# Nanobody variants against a bacterial DUF4298 domain-containing protein

Target sequence: MQTNTSTAERLHALAELYEQGQASDLMNRTLDKLLHHEAEQSQAQLNQLEADLAEFEHQYNLSSTEFYRQYQAGQMGDDMDYVEWASLVRMADNLKKRLRLLSGEASE

Starting nanobody, numbered sequentially along the chain: QLQLVESGGGLVQAGGSMRLSCAASGTIFTYTVGWHRQAPGKQRELVAKILDERIYYDDSVKGRFTISRDNTKNTVYLQMNSLKVEDTAVYYCAAYRGFKREWDYWGQGTQVTVSS

All structures and changes in binding described here were predicted by computation, and none was measured.

## The CDR3 and CDR2 loops

The first mutant carried lysine in place of Arg101 in CDR3, and its predicted affinity was about the same as that of the parent, the starting nanobody. Like arginine, lysine formed salt bridges with the target's Asp81 and Glu84 and lay against Glu84. One long, positively charged side chain apparently stood in for another in this setting. The parent was retained.

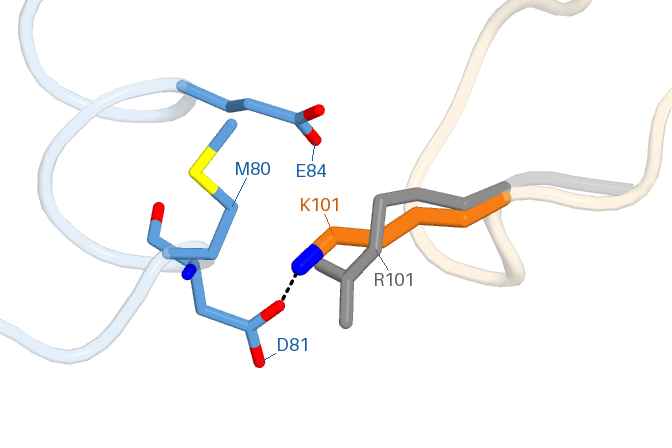
Lysine (orange) in place of Arg101 (gray), with the target's Met80, Asp81 and Glu84 in blue. Throughout, dashed lines are the polar contacts of just the one model drawn; the text counts only contacts that most of the models share.

Threonine in place of the binder's Asp52, in CDR2, lowered predicted affinity. The aspartate had rested against the target's Met91, whereas the mutant could not be placed reliably on the target. Threonine removes a charge and adds a branch next to the backbone, either of which might have disturbed the loop. Aspartate was kept.

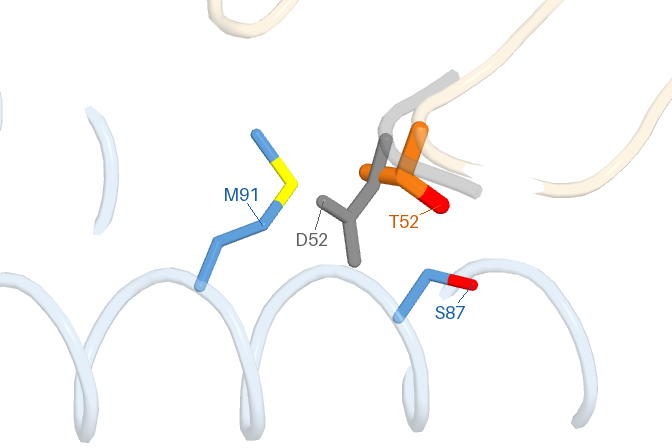
Threonine in place of the binder's Asp52, with the target's Ser87 and Met91.

## Side-chain packing in CDR1 and CDR3

With phenylalanine in place of Thr30 in CDR1, predicted affinity was essentially unchanged. Threonine had touched the target's Gln45 and Leu49 and made a hydrogen bond to Gln48; the ring lay against all three but could not form that bond. Elsewhere, the binder's Arg97 exchanged its packing against Gln48 for a hydrogen bond, and its Phe99 lost a backbone hydrogen bond to the target's Glu55. Gains and losses seem to have balanced, and the mutation was not adopted.

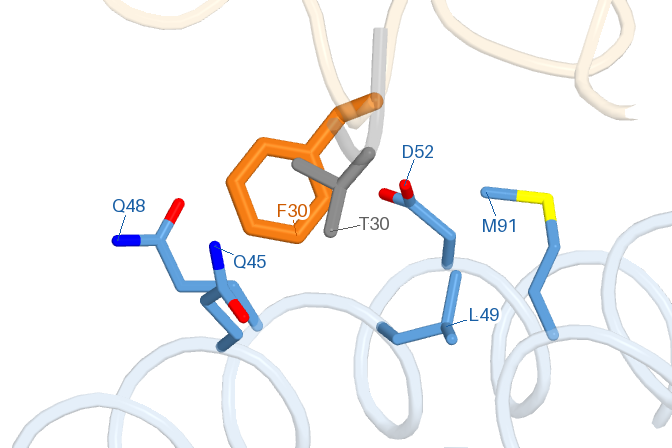
Phenylalanine in place of Thr30, with the target's Gln45, Gln48, Leu49, Asp52 and Met91.

Alanine in place of Phe99 in CDR3 gave a higher predicted affinity. Alanine preserved the backbone hydrogen bond to the target's Glu55 and the packing against Glu55 and Phe56, giving up only the contact with Gln59. Meanwhile, the binder's Arg97 settled against its salt-bridge partner, the target's Asp52. A smaller side chain may have let the loop sit more comfortably on the helix. This mutant became the parent.

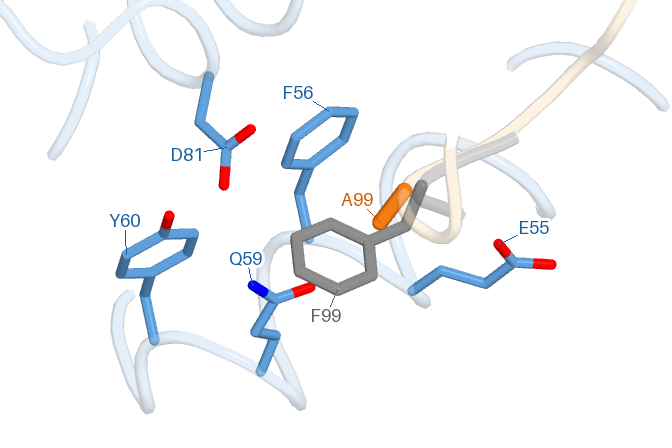
Alanine in place of Phe99, with the target's Glu55, Phe56, Gln59, Tyr60 and Asp81.

Tyrosine in place of Phe29 in CDR1 raised predicted affinity. Both rings lay against the target's Gln45, Met91 and Leu95, a largely hydrophobic patch suited to an aromatic side chain, so the local contacts did not explain the gain. The binder's Arg54 was no longer close to the target's like-charged Arg90, which may have eased some repulsion. Tyr29 was carried forward with Ala99.

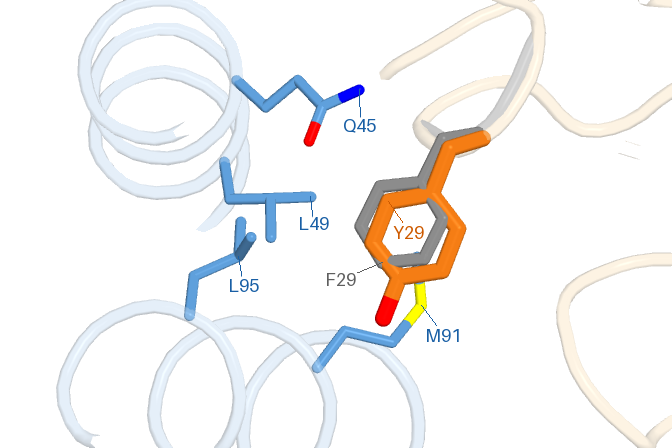
Tyrosine in place of Phe29, with the target's Gln45, Leu49, Met91 and Leu95.

## The arginines of CDR3

Lysine in place of Arg101 was tried again on the new parent, and predicted affinity was far lower. Here arginine lay against the target's Met80 and Glu84 and formed a salt bridge with Asp81, while the lysine mutant had no dependable bound structure. Since lysine keeps the charge, the contacts offered no clear cause. A mutation that was neutral in one background had proved costly in another, and arginine stayed.

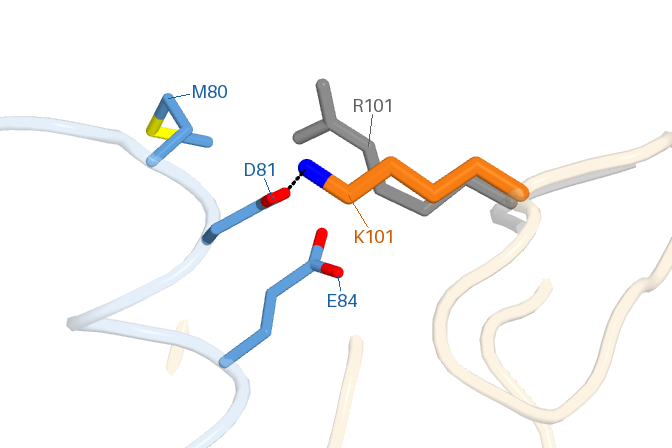
Lysine in place of Arg101, with the target's Met80, Asp81 and Glu84.

The mutant with tyrosine in place of Arg97 had a much lower predicted affinity and was set aside. Arginine had lain along the target's Gln48 and Asp52, making a hydrogen bond to the backbone of the former and a salt bridge with the latter. No convincing complex emerged with tyrosine, probably because a rigid, neutral ring could not reproduce the interactions of a flexible, charged side chain.

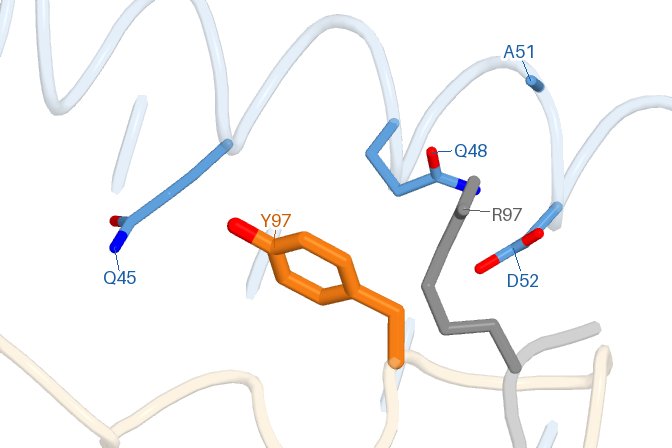
Tyrosine in place of Arg97, with the target's Gln45, Gln48, Ala51 and Asp52.

## The tyrosines of CDR1 and CDR3

Isoleucine in place of Tyr29 sharply lowered predicted affinity. The tyrosine had spanned the target's Gln45, Met91 and Leu95, and without it the binder's position was uncertain. Isoleucine is hydrophobic but shorter and branched, which suggested that this patch called for the reach and flat face of a ring. The parent kept its tyrosine.

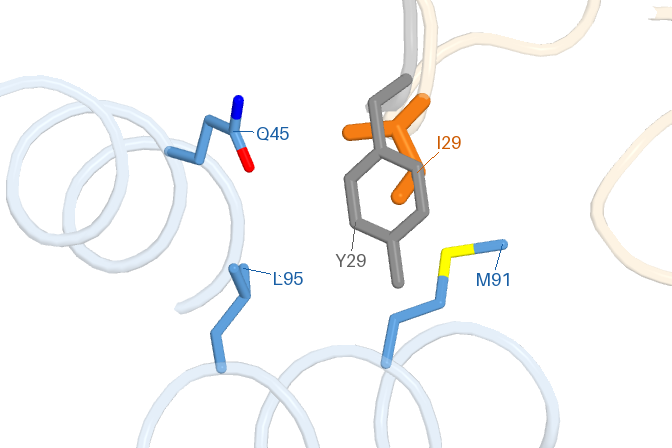
Isoleucine in place of Tyr29, with the target's Gln45, Met91 and Leu95.

With alanine in place of Tyr96 in CDR3, predicted affinity fell far below the parent's. Tyrosine had made a hydrogen bond to the target's Glu84, which a methyl group cannot do. The mutant gave no trustworthy model of binding and was dropped. Loss of the bond, of the ring's bulk, or of both could have been responsible.

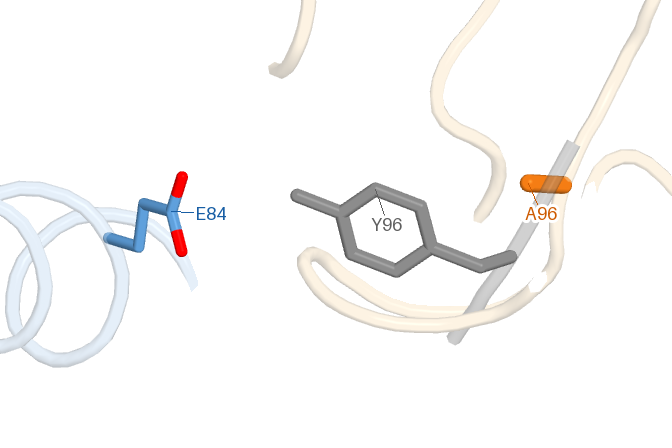
Alanine in place of Tyr96, with the target's Glu84.

Asparagine in place of Tyr96 also made predicted affinity much lower. Asparagine can donate a hydrogen bond, but it may have been too short to reach the target's Glu84 or to fill the space left by the ring. The modelled complex was too uncertain to settle the matter, and the parent stood.

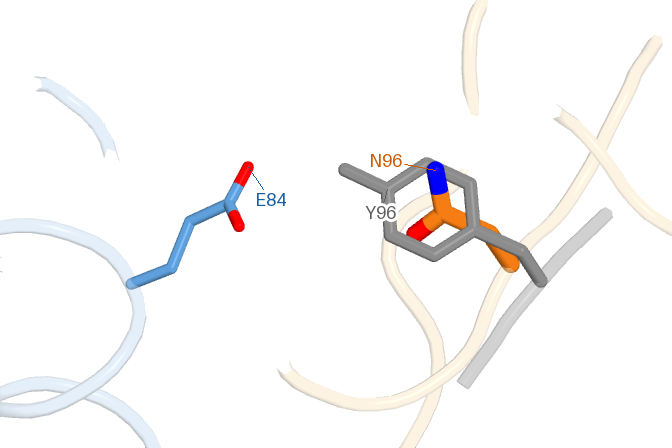
Asparagine in place of Tyr96, with the target's Glu84.

## CDR3 and the target's acidic surface

Leucine in place of Gly98 brought a far lower predicted affinity. Glycine had only grazed the target's Asp52, Glu55 and Phe56, whereas leucine lay against Glu84. The binder's Ala99 gained contact with the target's Asp52 but lost its backbone hydrogen bond to Glu55, and the binder's Leu51 and Arg101 parted from the target's Leu88 and Met80, respectively. These scattered changes suggested that the loop needed glycine's small size or flexibility to seat itself. Glycine was retained.

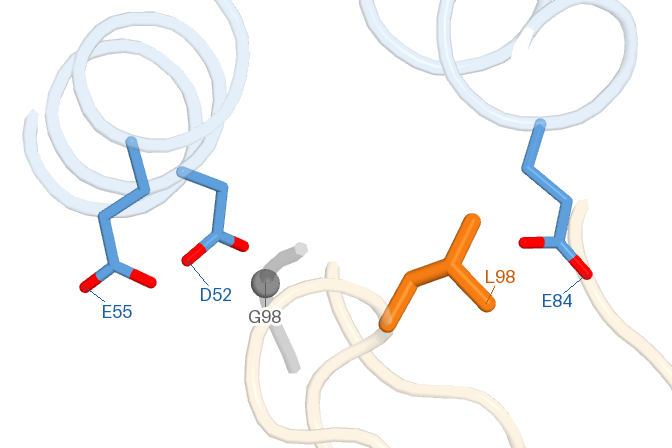
Leucine in place of Gly98, with the target's Asp52, Glu55 and Glu84.

Serine in place of Arg101 left predicted affinity about where it was. Arginine's salt bridge with the target's Asp81 and its packing against Met80 and Glu84 gave way to faint contact with Asp81 and Glu84. The salt bridge therefore appeared dispensable, and the poor showing of lysine on this same parent remained unexplained. Serine was not carried forward.

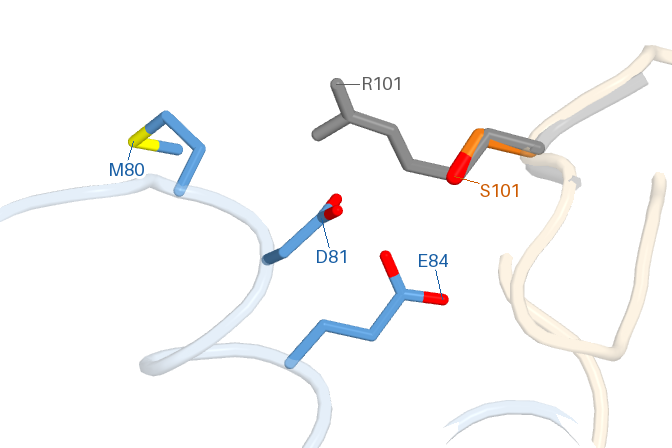
Serine in place of Arg101, with the target's Met80, Asp81 and Glu84.

For lysine in place of Tyr96, predicted affinity was far lower. In principle, lysine could have replaced the hydrogen bond to the target's Glu84 with a salt bridge, but no well-defined complex was obtained. Together with the alanine and asparagine mutants, this implied that tyrosine's shape mattered and that a complementary charge was not enough. Tyr96 remained.

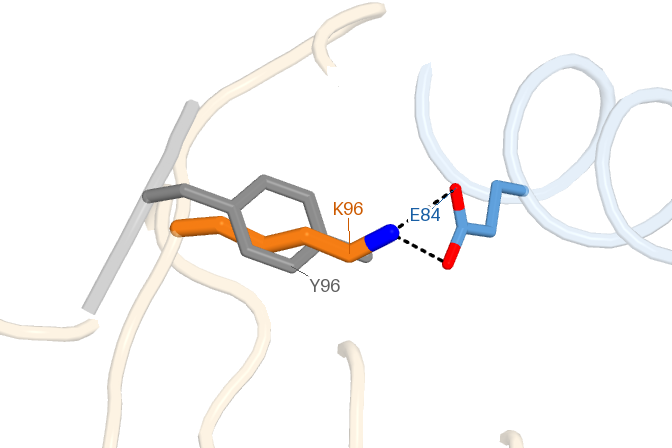
Lysine in place of Tyr96, with the target's Glu84.

## Basic side chains of CDR2 and CDR3

Valine in place of Lys49 in CDR2 greatly lowered predicted affinity. Lysine had formed a salt bridge with the target's Glu84, while the mutant's binding arrangement was unresolved. The lost charge may have contributed, but a short, branched residue could also have altered the support for the neighboring loops. Lysine was kept.

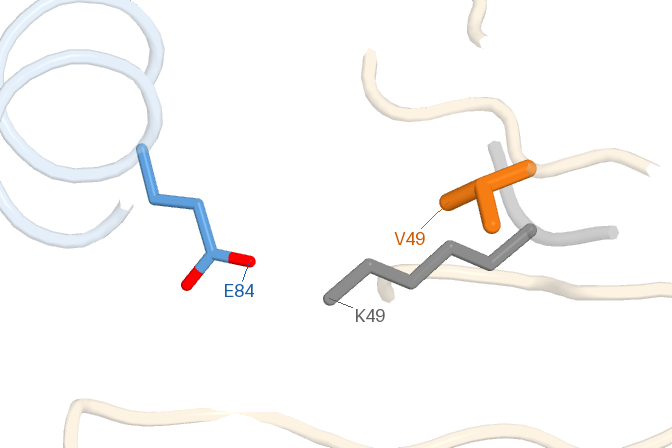
Valine in place of Lys49, with the target's Glu84.

With glutamine in place of Arg97, predicted affinity was much lower than the parent's. Glutamine can form hydrogen bonds, as arginine had with the backbone of the target's Gln48, but it cannot form a salt bridge with the target's Asp52. Like the tyrosine mutant at this position, it could not be placed with confidence, pointing to a need for arginine's charge, length or both. The parent was unchanged.

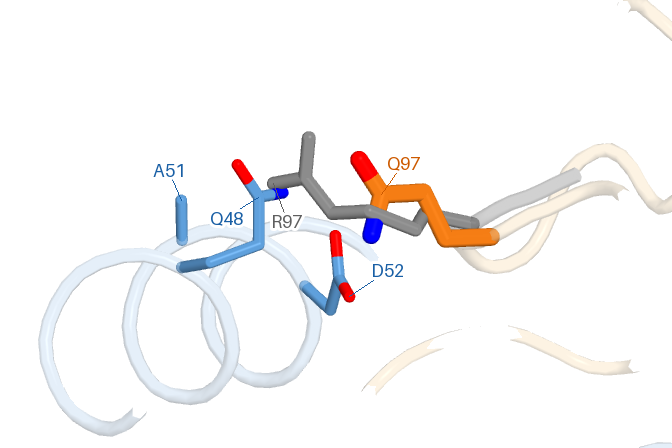
Glutamine in place of Arg97, with the target's Gln48, Ala51 and Asp52.

Methionine in place of Arg54 in CDR2 gave a far higher predicted affinity. Arginine had rested only on the target's Val83, whereas methionine lay across Met80, Val83 and Glu84. A flexible, uncharged side chain probably suited this partly hydrophobic surface better. The binder's contacts with Glu84 also shifted: Thr32 gained a hydrogen bond to it, Tyr96 packed against it, and Lys49 lost its salt bridge, which was thus apparently not essential. The binder's Arg101 no longer touched Met80. This mutation was kept.

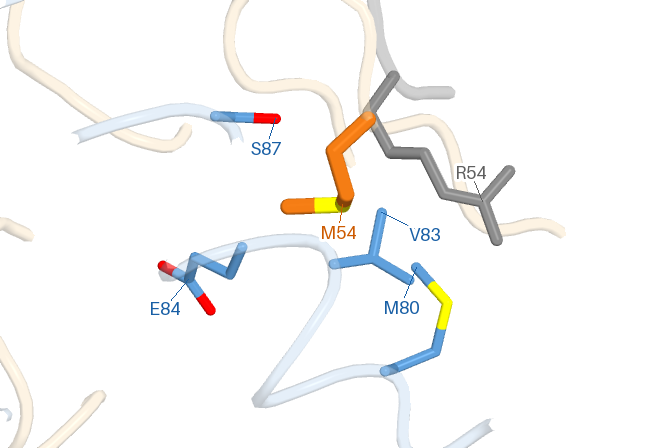
Methionine in place of Arg54, with the target's Met80, Val83, Glu84 and Ser87.

## The whole interface

The best design overall combined tyrosine in place of Phe29, methionine in place of Arg54 and alanine in place of Phe99. Its predicted affinity was far higher than that of the starting nanobody, although its interface was modelled with only moderate confidence.

Final sequence: QLQLVESGGGLVQAGGSMRLSCAASGTIYTYTVGWHRQAPGKQRELVAKILDEMIYYDDSVKGRFTISRDNTKNTVYLQMNSLKVEDTAVYYCAAYRGAKREWDYWGQGTQVTVSS

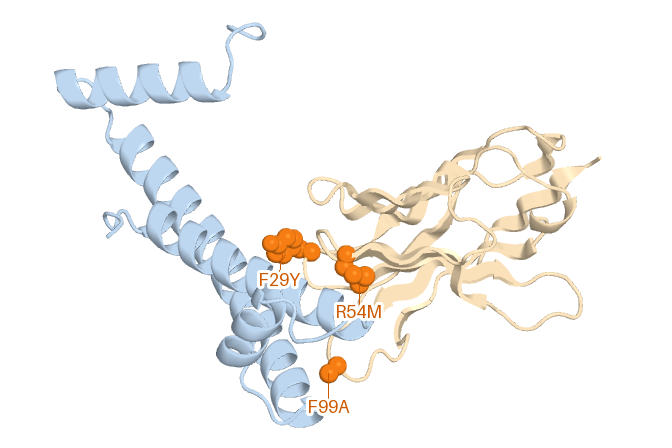
The final complex, with the target in pale blue, the binder in pale orange and the changed side chains Tyr29, Met54 and Ala99 as orange spheres.

On this helical target, the predictions favored a binder that covered the hydrophobic patches and supplied well-placed partners for the acidic residues. They preferred an aromatic ring at binder position 29, tyrosine over phenylalanine, against the target's Gln45, Met91 and Leu95, and methionine at position 54 against Met80, Val83 and Glu84. In CDR3 they favored Tyr96 bonded to the target's Glu84, Arg97 paired with the target's Asp52, and the small residues Gly98 and Ala99 beside Glu55 and Phe56.

The predictions argued against shortening Tyr96 or exchanging it for lysine, neutralizing Arg97, and adding bulk at Gly98. They also disfavored the branched replacements tried at binder positions 29, 49 and 52, where tyrosine, lysine and aspartate, respectively, were best kept. Position 30 tolerated phenylalanine and position 101 tolerated serine, but lysine at 101 was tolerated only in the starting background, so even a conservative mutation needed checking against each new parent.